Mutating a nanobody against the toxin YafQ

The nanobody covers a surface of the bacterial mRNA interferase toxin YafQ formed by the N-terminus, the strand that follows it and neighbouring helices. Hydrophobic and aromatic side chains lie there among charged and polar ones.

Target sequence: MRTIEYSTRFKKDYKRESKGQYRKTLDADLEAVLSLLLSDTPLPTKYKDHILIGNWGNYRECHIKPDLLLIYQLPDENTLSLARLGSHSELFS

Starting nanobody: EVQLVESGGGLVQPGGSLTLSCAASGSTEGLIFMAWYRQAPGKKRELVAGIFKSGKTIYMDSVKGRFTISRDNAKNSVYLQMNSLRAEDTAVYYCAAFYWSKGIFYEYWGQGTLVTVSS

Computed backbone of the complex, before any changes:
Amino acid sequence: MRTIEYSTRFKKDYKRESKGQYRKTLDADLEAVLSLLLSDTPLPTKYKDHILIGNWGNYRECHIKPDLLLIYQLPDENTLSLARLGSHSELFS
Amino acid sequence: EVQLVESGGGLVQPGGSLTLSCAASGSTEGLIFMAWYRQAPGKKRELVAGIFKSGKTIYMDSVKGRFTISRDNAKNSVYLQMNSLRAEDTAVYYCAAFYWSKGIFYEYWGQGTLVTVSS
Repeated sequence: MRTIEYSTRFKKDYKRESKGQYRKTLDADLEAVLSLLLSDTPLPTKYKDHILIGNWGNYRECHIKPDLLLIYQLPDENTLSLARLGSHSELFS
Repeated sequence: EVQLVESGGGLVQPGGSLTLSCAASGSTEGLIFMAWYRQAPGKKRELVAGIFKSGKTIYMDSVKGRFTISRDNAKNSVYLQMNSLRAEDTAVYYCAAFYWSKGIFYEYWGQGTLVTVSS
């Protein structure tokens, strides 16, 4: 079971996405994925959850929507760290 | 602004029960998750149980089947029913609430209530 941490960039990302194309479903979608991550439940295949490499070493990415990504980290057994939220172009351009 | 006030802690014998209560003042609009955390001396604070806005609950493994979290939306309150208490459940229990409202993330913590499980 994990404590939630979040970055300043994640807060800004959330603010942007709460006004964007997914605004009506964003909170429910985040609730669904957070409930699994906080309880250490493996994410279902639809999330396409995977480890990132390169500059994002030790971070994970999952797909809340096909083009709405959550970048997060599990730095220890007690922590869920939320790093970024957004489209592929927003996060990797 | 939200204030969280915990109550219900105390001294109980092993195998006993307690109900912790957490009353939230203010609006629950934007509420994502309410939870009970606990911290024993010399240990990191750990999530014990949580309840999402949807009503979905999560529990740490060691308390599953013994503890039940619930929420009363009319009273803006969350409860932790603790049964079959063990010495290892001794800790200060904290209520926490997490909000995403108007593009801003908020977290609020209570002051804690002590639960002691001892003969």

All structures and outcomes here are computed rather than measured, with each effect judged by comparing modelled interfaces. Residues are numbered sequentially along each chain, without an antibody numbering scheme.

At the start, the binder's CDR2 lies along the target helix bearing E31, L34, S35 and L38, and CDR1 also reaches L38. Framework residues meet target M1, while CDR3 touches target Y6, Y14, L30 and L34. Each variant is made from, and compared with, the best design so far, called the incumbent.

1. What does E107T do in CDR3? Prediction: Predicted affinity increases greatly. The glutamate only grazes target Y6, whereas threonine rests against this strand residue and hydrogen-bonds to it through both backbone and side chain. Binder I32 and W100 also gain contact with target E31, and W100 forms a hydrogen bond to the backbone of target D27. A short, neutral side chain probably lets the loop sit closer. This variant becomes the incumbent.

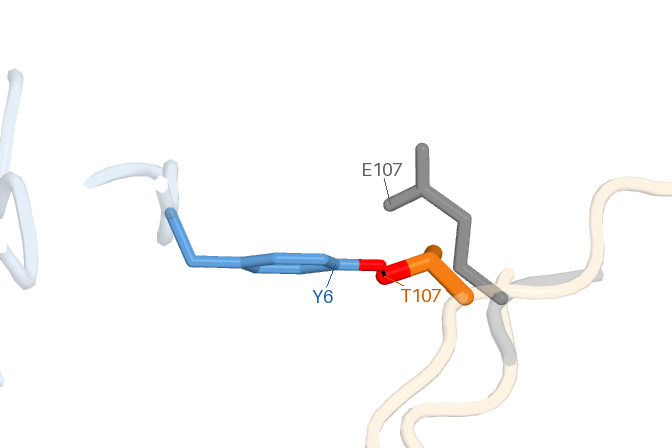
E107T beside target Y6, with the old side chain in gray, the new one in orange and the target in blue. In every panel, a dashed line is a polar contact in that particular model; the text follows the consensus of the predictions, so the two can differ.

2. How does F52L in CDR2 fare? Prediction: There is a large decrease in predicted affinity. The phenylalanine lies against target E31 and S35, and its broad ring may cover this helix in a way leucine cannot. The variant cannot be placed reliably on the target, so its contacts are unknown. The binder keeps F52.

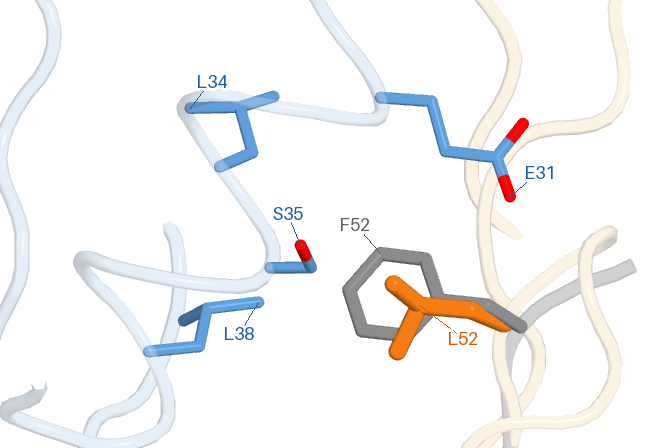
F52L laid onto the incumbent's pose, with target E31, L34, S35 and L38.

3. What follows from G103R in CDR3? Prediction: Predicted affinity decreases sharply. The glycine backbone hydrogen-bonds to target S18. Arginine trades that bond for contact with target K15 and K19, which share its positive charge, and backbone hydrogen bonds involving target D27 and E31 disappear too. Both bulk and charge may unsettle the loop. The incumbent stands.

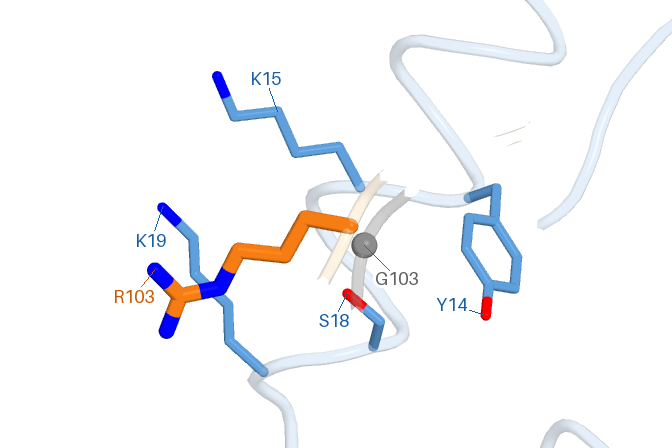
G103R with target Y14, K15, S18 and K19.

4. What is the effect of F105M in CDR3? Prediction: Predicted affinity decreases. The phenylalanine nestles among target Y6, F10, Y14 and L82. Methionine keeps the aromatic neighbours and reaches target K11 but loses L82, and some contacts with target D27 and E31 go as well. A flexible chain seems only a partial substitute for a ring here, so F105 stays.

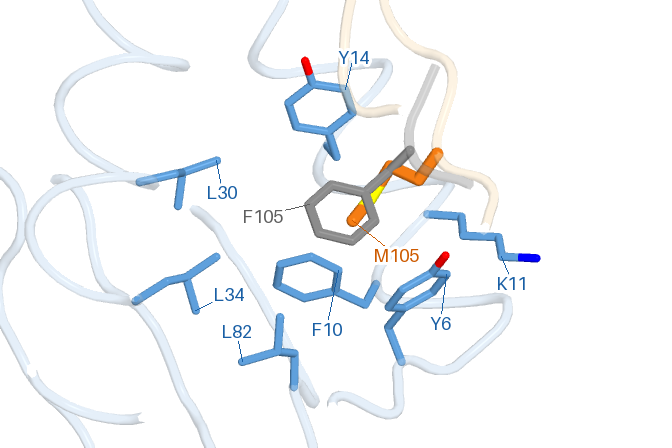
F105M among target residues including Y6, F10, K11, Y14 and L82.

5. How does the design respond to F98L in CDR3? Prediction: A large decrease in predicted affinity results. The phenylalanine leans on target I4 in the strand. Leucine is also hydrophobic and might simply fall short in this setting, but the variant has no dependable modelled pose to confirm that. The incumbent is unchanged.

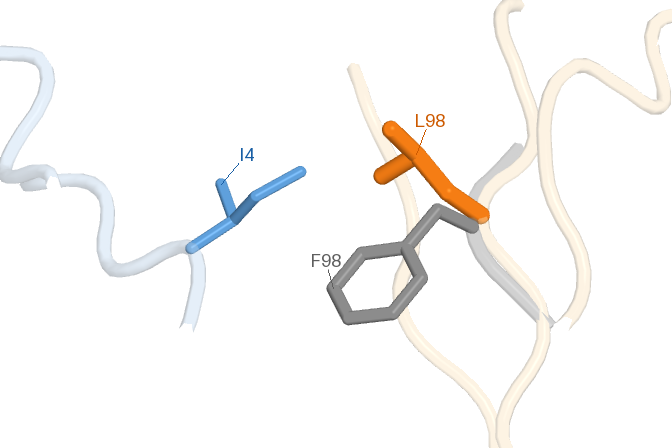
F98L laid onto the incumbent's pose, beside target I4.

6. What happens with W100M in CDR3? Prediction: Predicted affinity stays about the same. Tryptophan spans target Y14, D27, L30, E31 and L34 and hydrogen-bonds to the D27 backbone. Methionine retains only the packing with Y14, D27 and L30, while binder M60 gains contact with target M1. The contacts do not fully explain this tolerance, though a long hydrophobic side chain may do most of the job. With no clear gain, W100 remains.

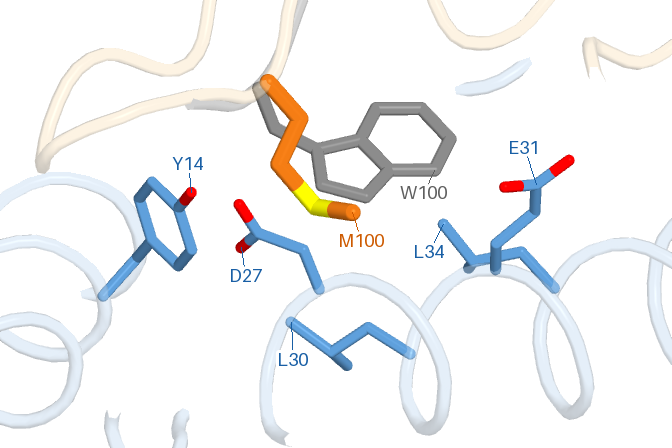
W100M with target Y14, D27, L30, E31 and L34.

7. What does S101L do in CDR3? Prediction: Predicted affinity decreases steeply. The serine hydrogen-bonds to target Y14 through its backbone. Leucine could in principle do the same, so its bulk or hydrophobicity may instead disturb the loop, although no trustworthy pose emerges to show how. The binder keeps S101.

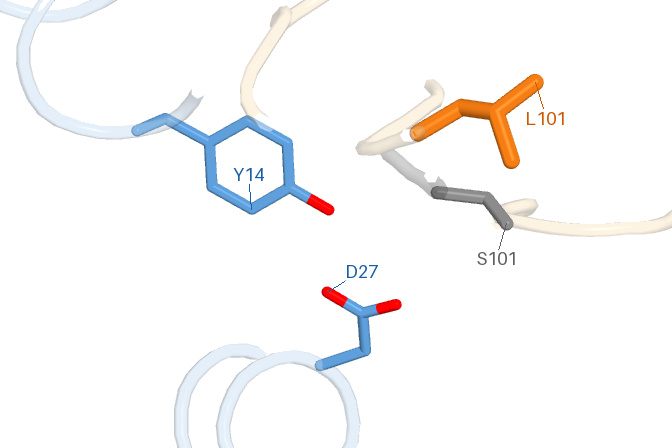
S101L laid onto the incumbent's pose, with target Y14 and D27.

8. How does the CDR3 pair G103D/T107F fare? Prediction: The pair greatly decreases predicted affinity. Aspartate forms a salt bridge with target K15 but gives up the hydrogen bond to target S18. Phenylalanine only brushes target T3 and Y6, losing threonine's hydrogen bonds. Either mutation could be responsible, and the new salt bridge does not rescue the variant. Neither is kept.

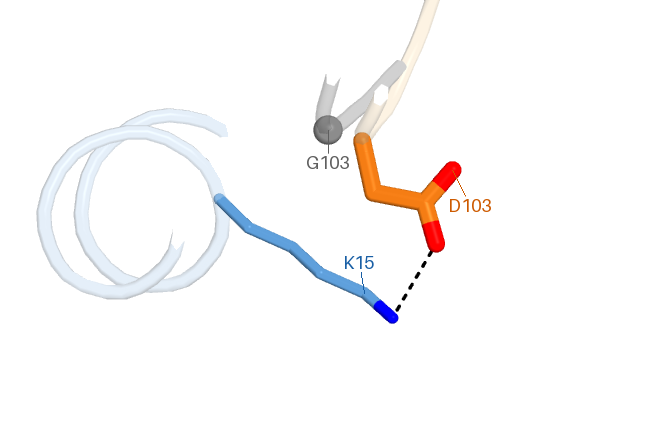
G103D beside target K15, with the incumbent laid onto the new pose.

9. What comes of G103L? Prediction: Predicted affinity decreases by a wide margin. The binder adopts a different pose, in which residue 103 leaves target S18 for Y6, F10, K11 and Y14, much of the patch that binder F105 occupies in the incumbent. Because leucine is uncharged, repulsion alone cannot explain the results at this position. The loop probably needs glycine's small size or backbone freedom, and G103 stays.

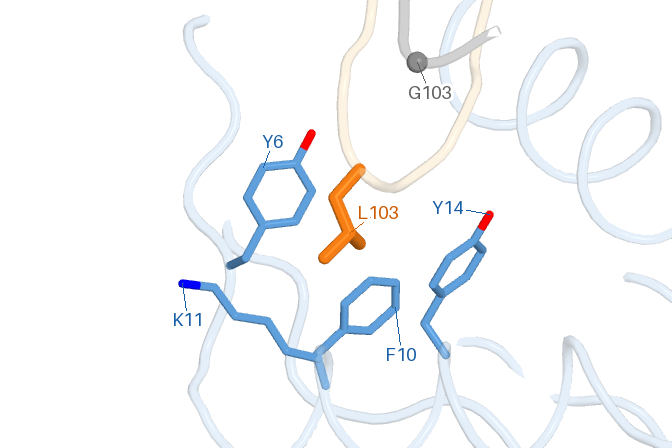
G103L with target Y6, F10, K11 and Y14, the incumbent laid onto the new pose.

10. What is the effect of F105S? Prediction: Predicted affinity shows a large decrease. Serine touches target Y6 and K11 and makes a backbone hydrogen bond to K11, but loses target F10, Y14 and L82. The penalty exceeds that for methionine, suggesting that this site needs hydrophobic bulk and is best filled by a ring. The incumbent holds.

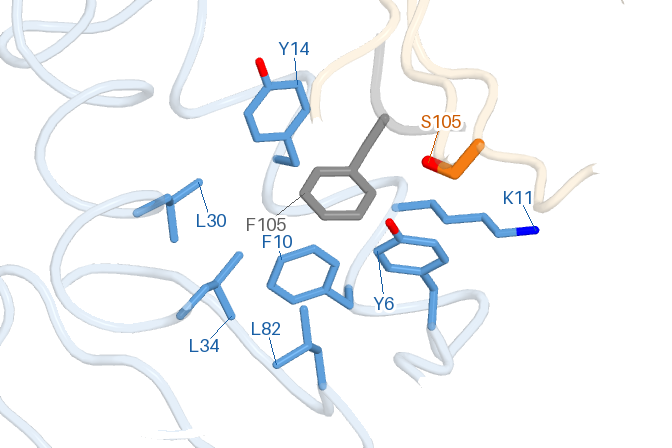
F105S among target residues including Y6, F10, K11, Y14 and L82.

11. What happens when CDR2 and CDR3 change together in S54H/W100I? Prediction: Predicted affinity decreases strongly. Serine's hydrogen bonds to target E31 give way to histidine's bonds to target S35 and S39, farther along the helix. Isoleucine keeps only target L34 from tryptophan's broad footprint. The pose shifts, pulling binder F33 off target L38. The loss cannot be assigned to either mutation alone, and both are dropped.

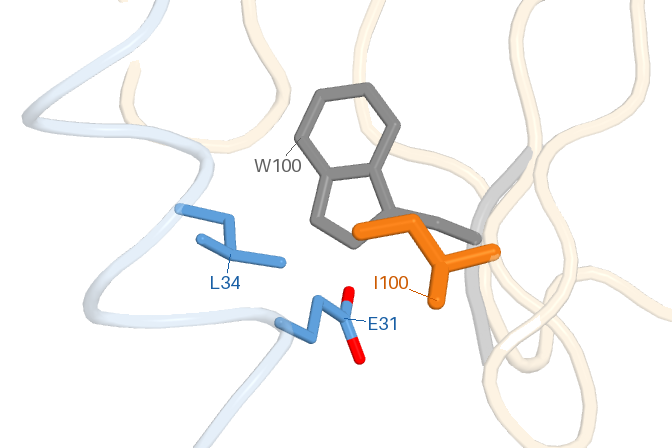
W100I with target E31 and L34, the incumbent laid onto the new pose.

12. How does G103R/Y106L in CDR3 compare? Prediction: There is a decrease in predicted affinity. Arginine loses the bond to target S18 and hardly reaches target K15. The tyrosine at 106 only skims target Y6 and K11, and leucine makes no lasting contact. The decrease is milder than for G103R alone, so Y106L may soften it, though the contacts do not show why. Neither is carried forward.

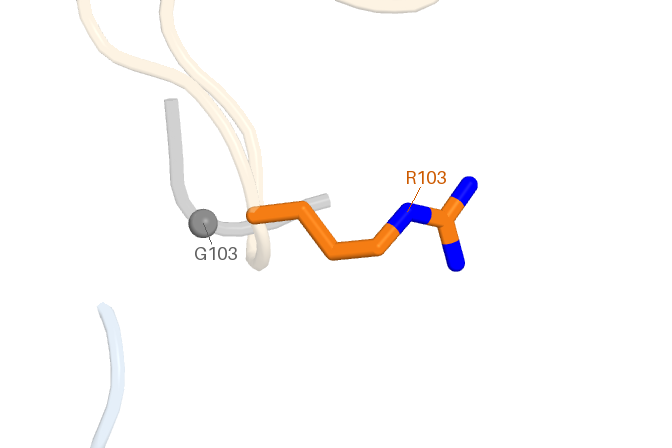
G103R with the incumbent laid onto the new pose and no target residue near enough to draw.

13. What does W100H/F105D do? Prediction: It brings a large decrease in predicted affinity. The original rings cover target residues from Y6, F10 and Y14 across to L30 and L34. Both replacements are more polar, and burying aspartate's charge would probably be costly. No reliable pose is found, and the two effects cannot be separated. Both original residues stay.

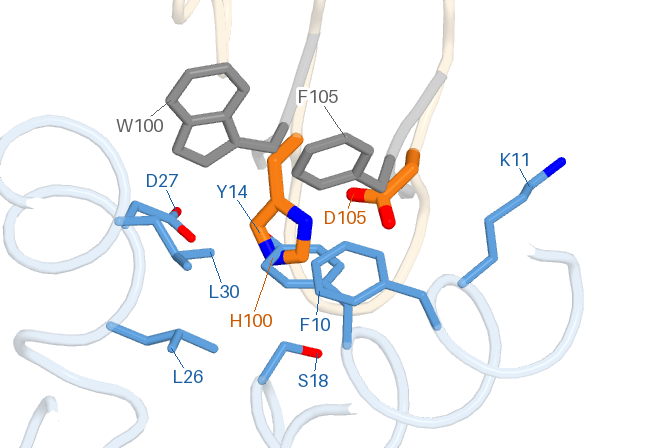
W100H/F105D laid onto the incumbent's pose, with target residues including F10, Y14, D27 and L30.

14. What follows from F33L in CDR1? Prediction: Predicted affinity decreases markedly. The phenylalanine bridges target I4 on the strand and L38 on the helix, while leucine scarcely reaches either. Binder I32 and W100 also lose contact with target E31. Reach appears to matter as well as hydrophobicity, and F33 is retained.

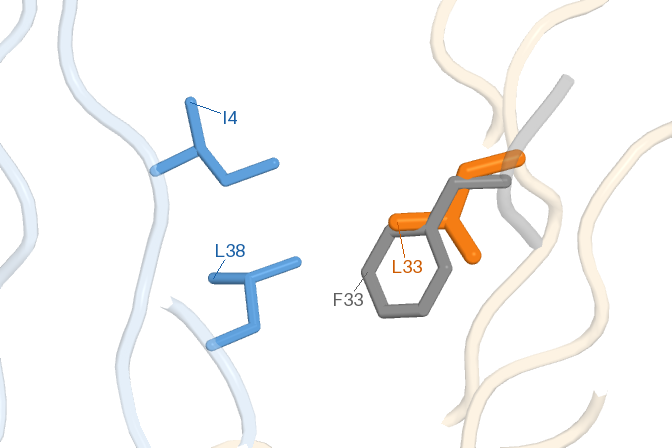
F33L with target I4 and L38.

15. How does F52R fare? Prediction: The decrease in predicted affinity is large. Arginine forms a salt bridge with target E31, but the ring's packing against target E31 and S35 is gone and the binder sits differently. Together with F52L, this suggests that the helix favors a flat aromatic face here. The incumbent stands.

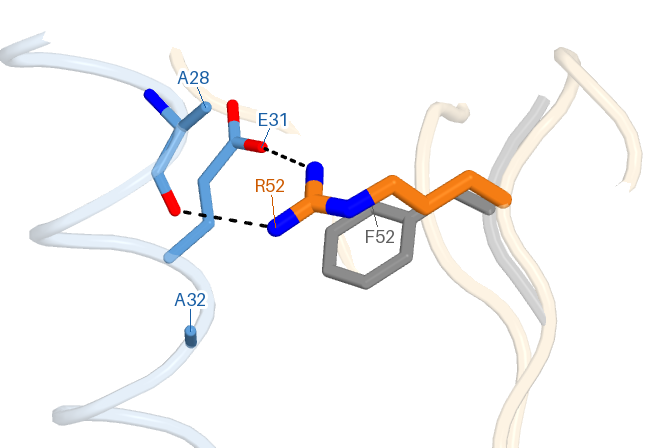
F52R with target A28, E31 and A32, the incumbent laid onto the new pose.

16. What is the effect of I58V/I104D, in CDR2 and CDR3? Prediction: Predicted affinity increases. The smaller valine keeps isoleucine's contacts with target M1, L38 and S39. Residue 104 only grazes target Y14 before and after, and binder F105 loses contact with target L82. These contacts do not explain the gain. Aspartate may suit a largely exposed position near the target's lysines, but neither mutation is tested alone. Both enter the new incumbent, alongside E107T.

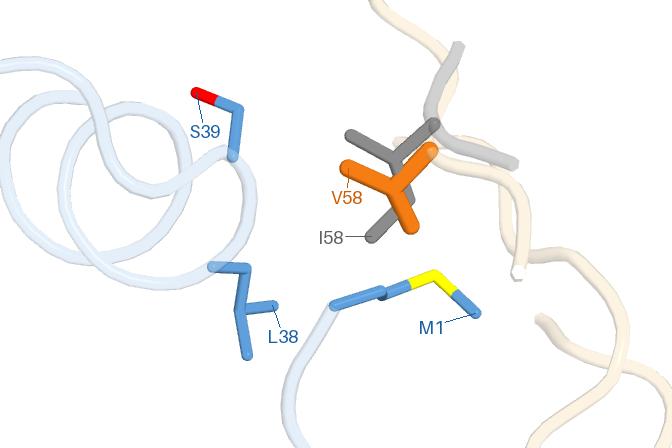
I58V with target M1, L38 and S39.

17. What does G103R do in this incumbent? Prediction: Predicted affinity again decreases sharply. Arginine loses glycine's bond to target S18 and makes only glancing contact with target Y14 and K15. Binder K102 takes up a backbone hydrogen bond to S18, but those involving target D27 and E31 are lost. The preference for glycine persists, and G103 stays.

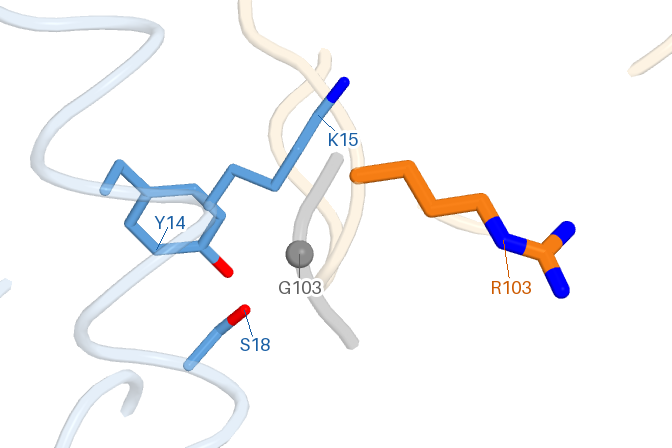
G103R with target Y14, K15 and S18.

18. What does F98L do in this incumbent? Prediction: This time predicted affinity increases. Leucine keeps the contact with target I4 and adds target Y6, although binder F33 loses its own contact with I4. The only difference from variant 5 is I58V/I104D, which may let the loop settle so that leucine fits along the strand. A mutation's effect can therefore reverse with its background. F98L is kept.

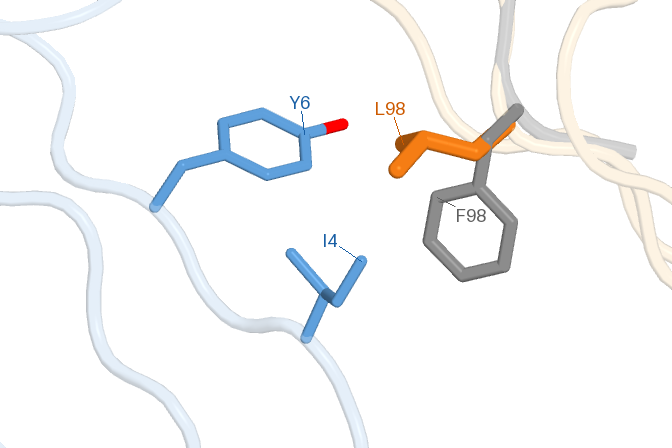
F98L with target I4 and Y6.

The best design overall carries I58V/F98L/I104D/E107T. Its predicted affinity is far higher than that of the starting nanobody, and its interface is modelled with confidence.

Final nanobody: EVQLVESGGGLVQPGGSLTLSCAASGSTEGLIFMAWYRQAPGKKRELVAGIFKSGKTVYMDSVKGRFTISRDNAKNSVYLQMNSLRAEDTAVYYCAALYWSKGDFYTYWGQGTLVTVSS

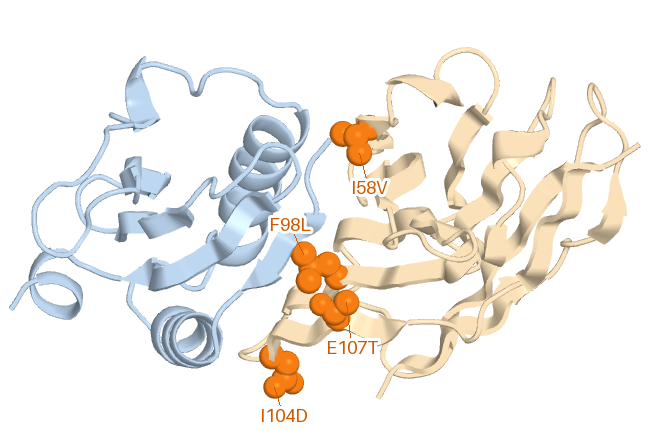
The whole final complex, with the target in pale blue, the binder in pale orange and the side chains of I58V/F98L/I104D/E107T as orange spheres.

Against this face of YafQ, the predictions favor aromatic rings at three binder positions: F33 against target L38, F52 along the helix at target E31 and S35, and F105 among target Y6, F10 and Y14. Binder position 100 appears to suit a large hydrophobic side chain, with tryptophan and methionine about equal. Leucine at 98, facing target I4 and Y6, is favored only with I58V/I104D present.

Around that core, the predictions favor small binder residues that form hydrogen bonds: threonine at 107 to target Y6, serine at 101 to target Y14 and glycine at 103 to target S18. Binder S54 bonds to target E31, though its contribution is never isolated. The predictions argue against shrinking the rings at 33, 52 and 105, adding bulk at 101 or 103, and giving up close packing or backbone hydrogen bonds for a salt bridge.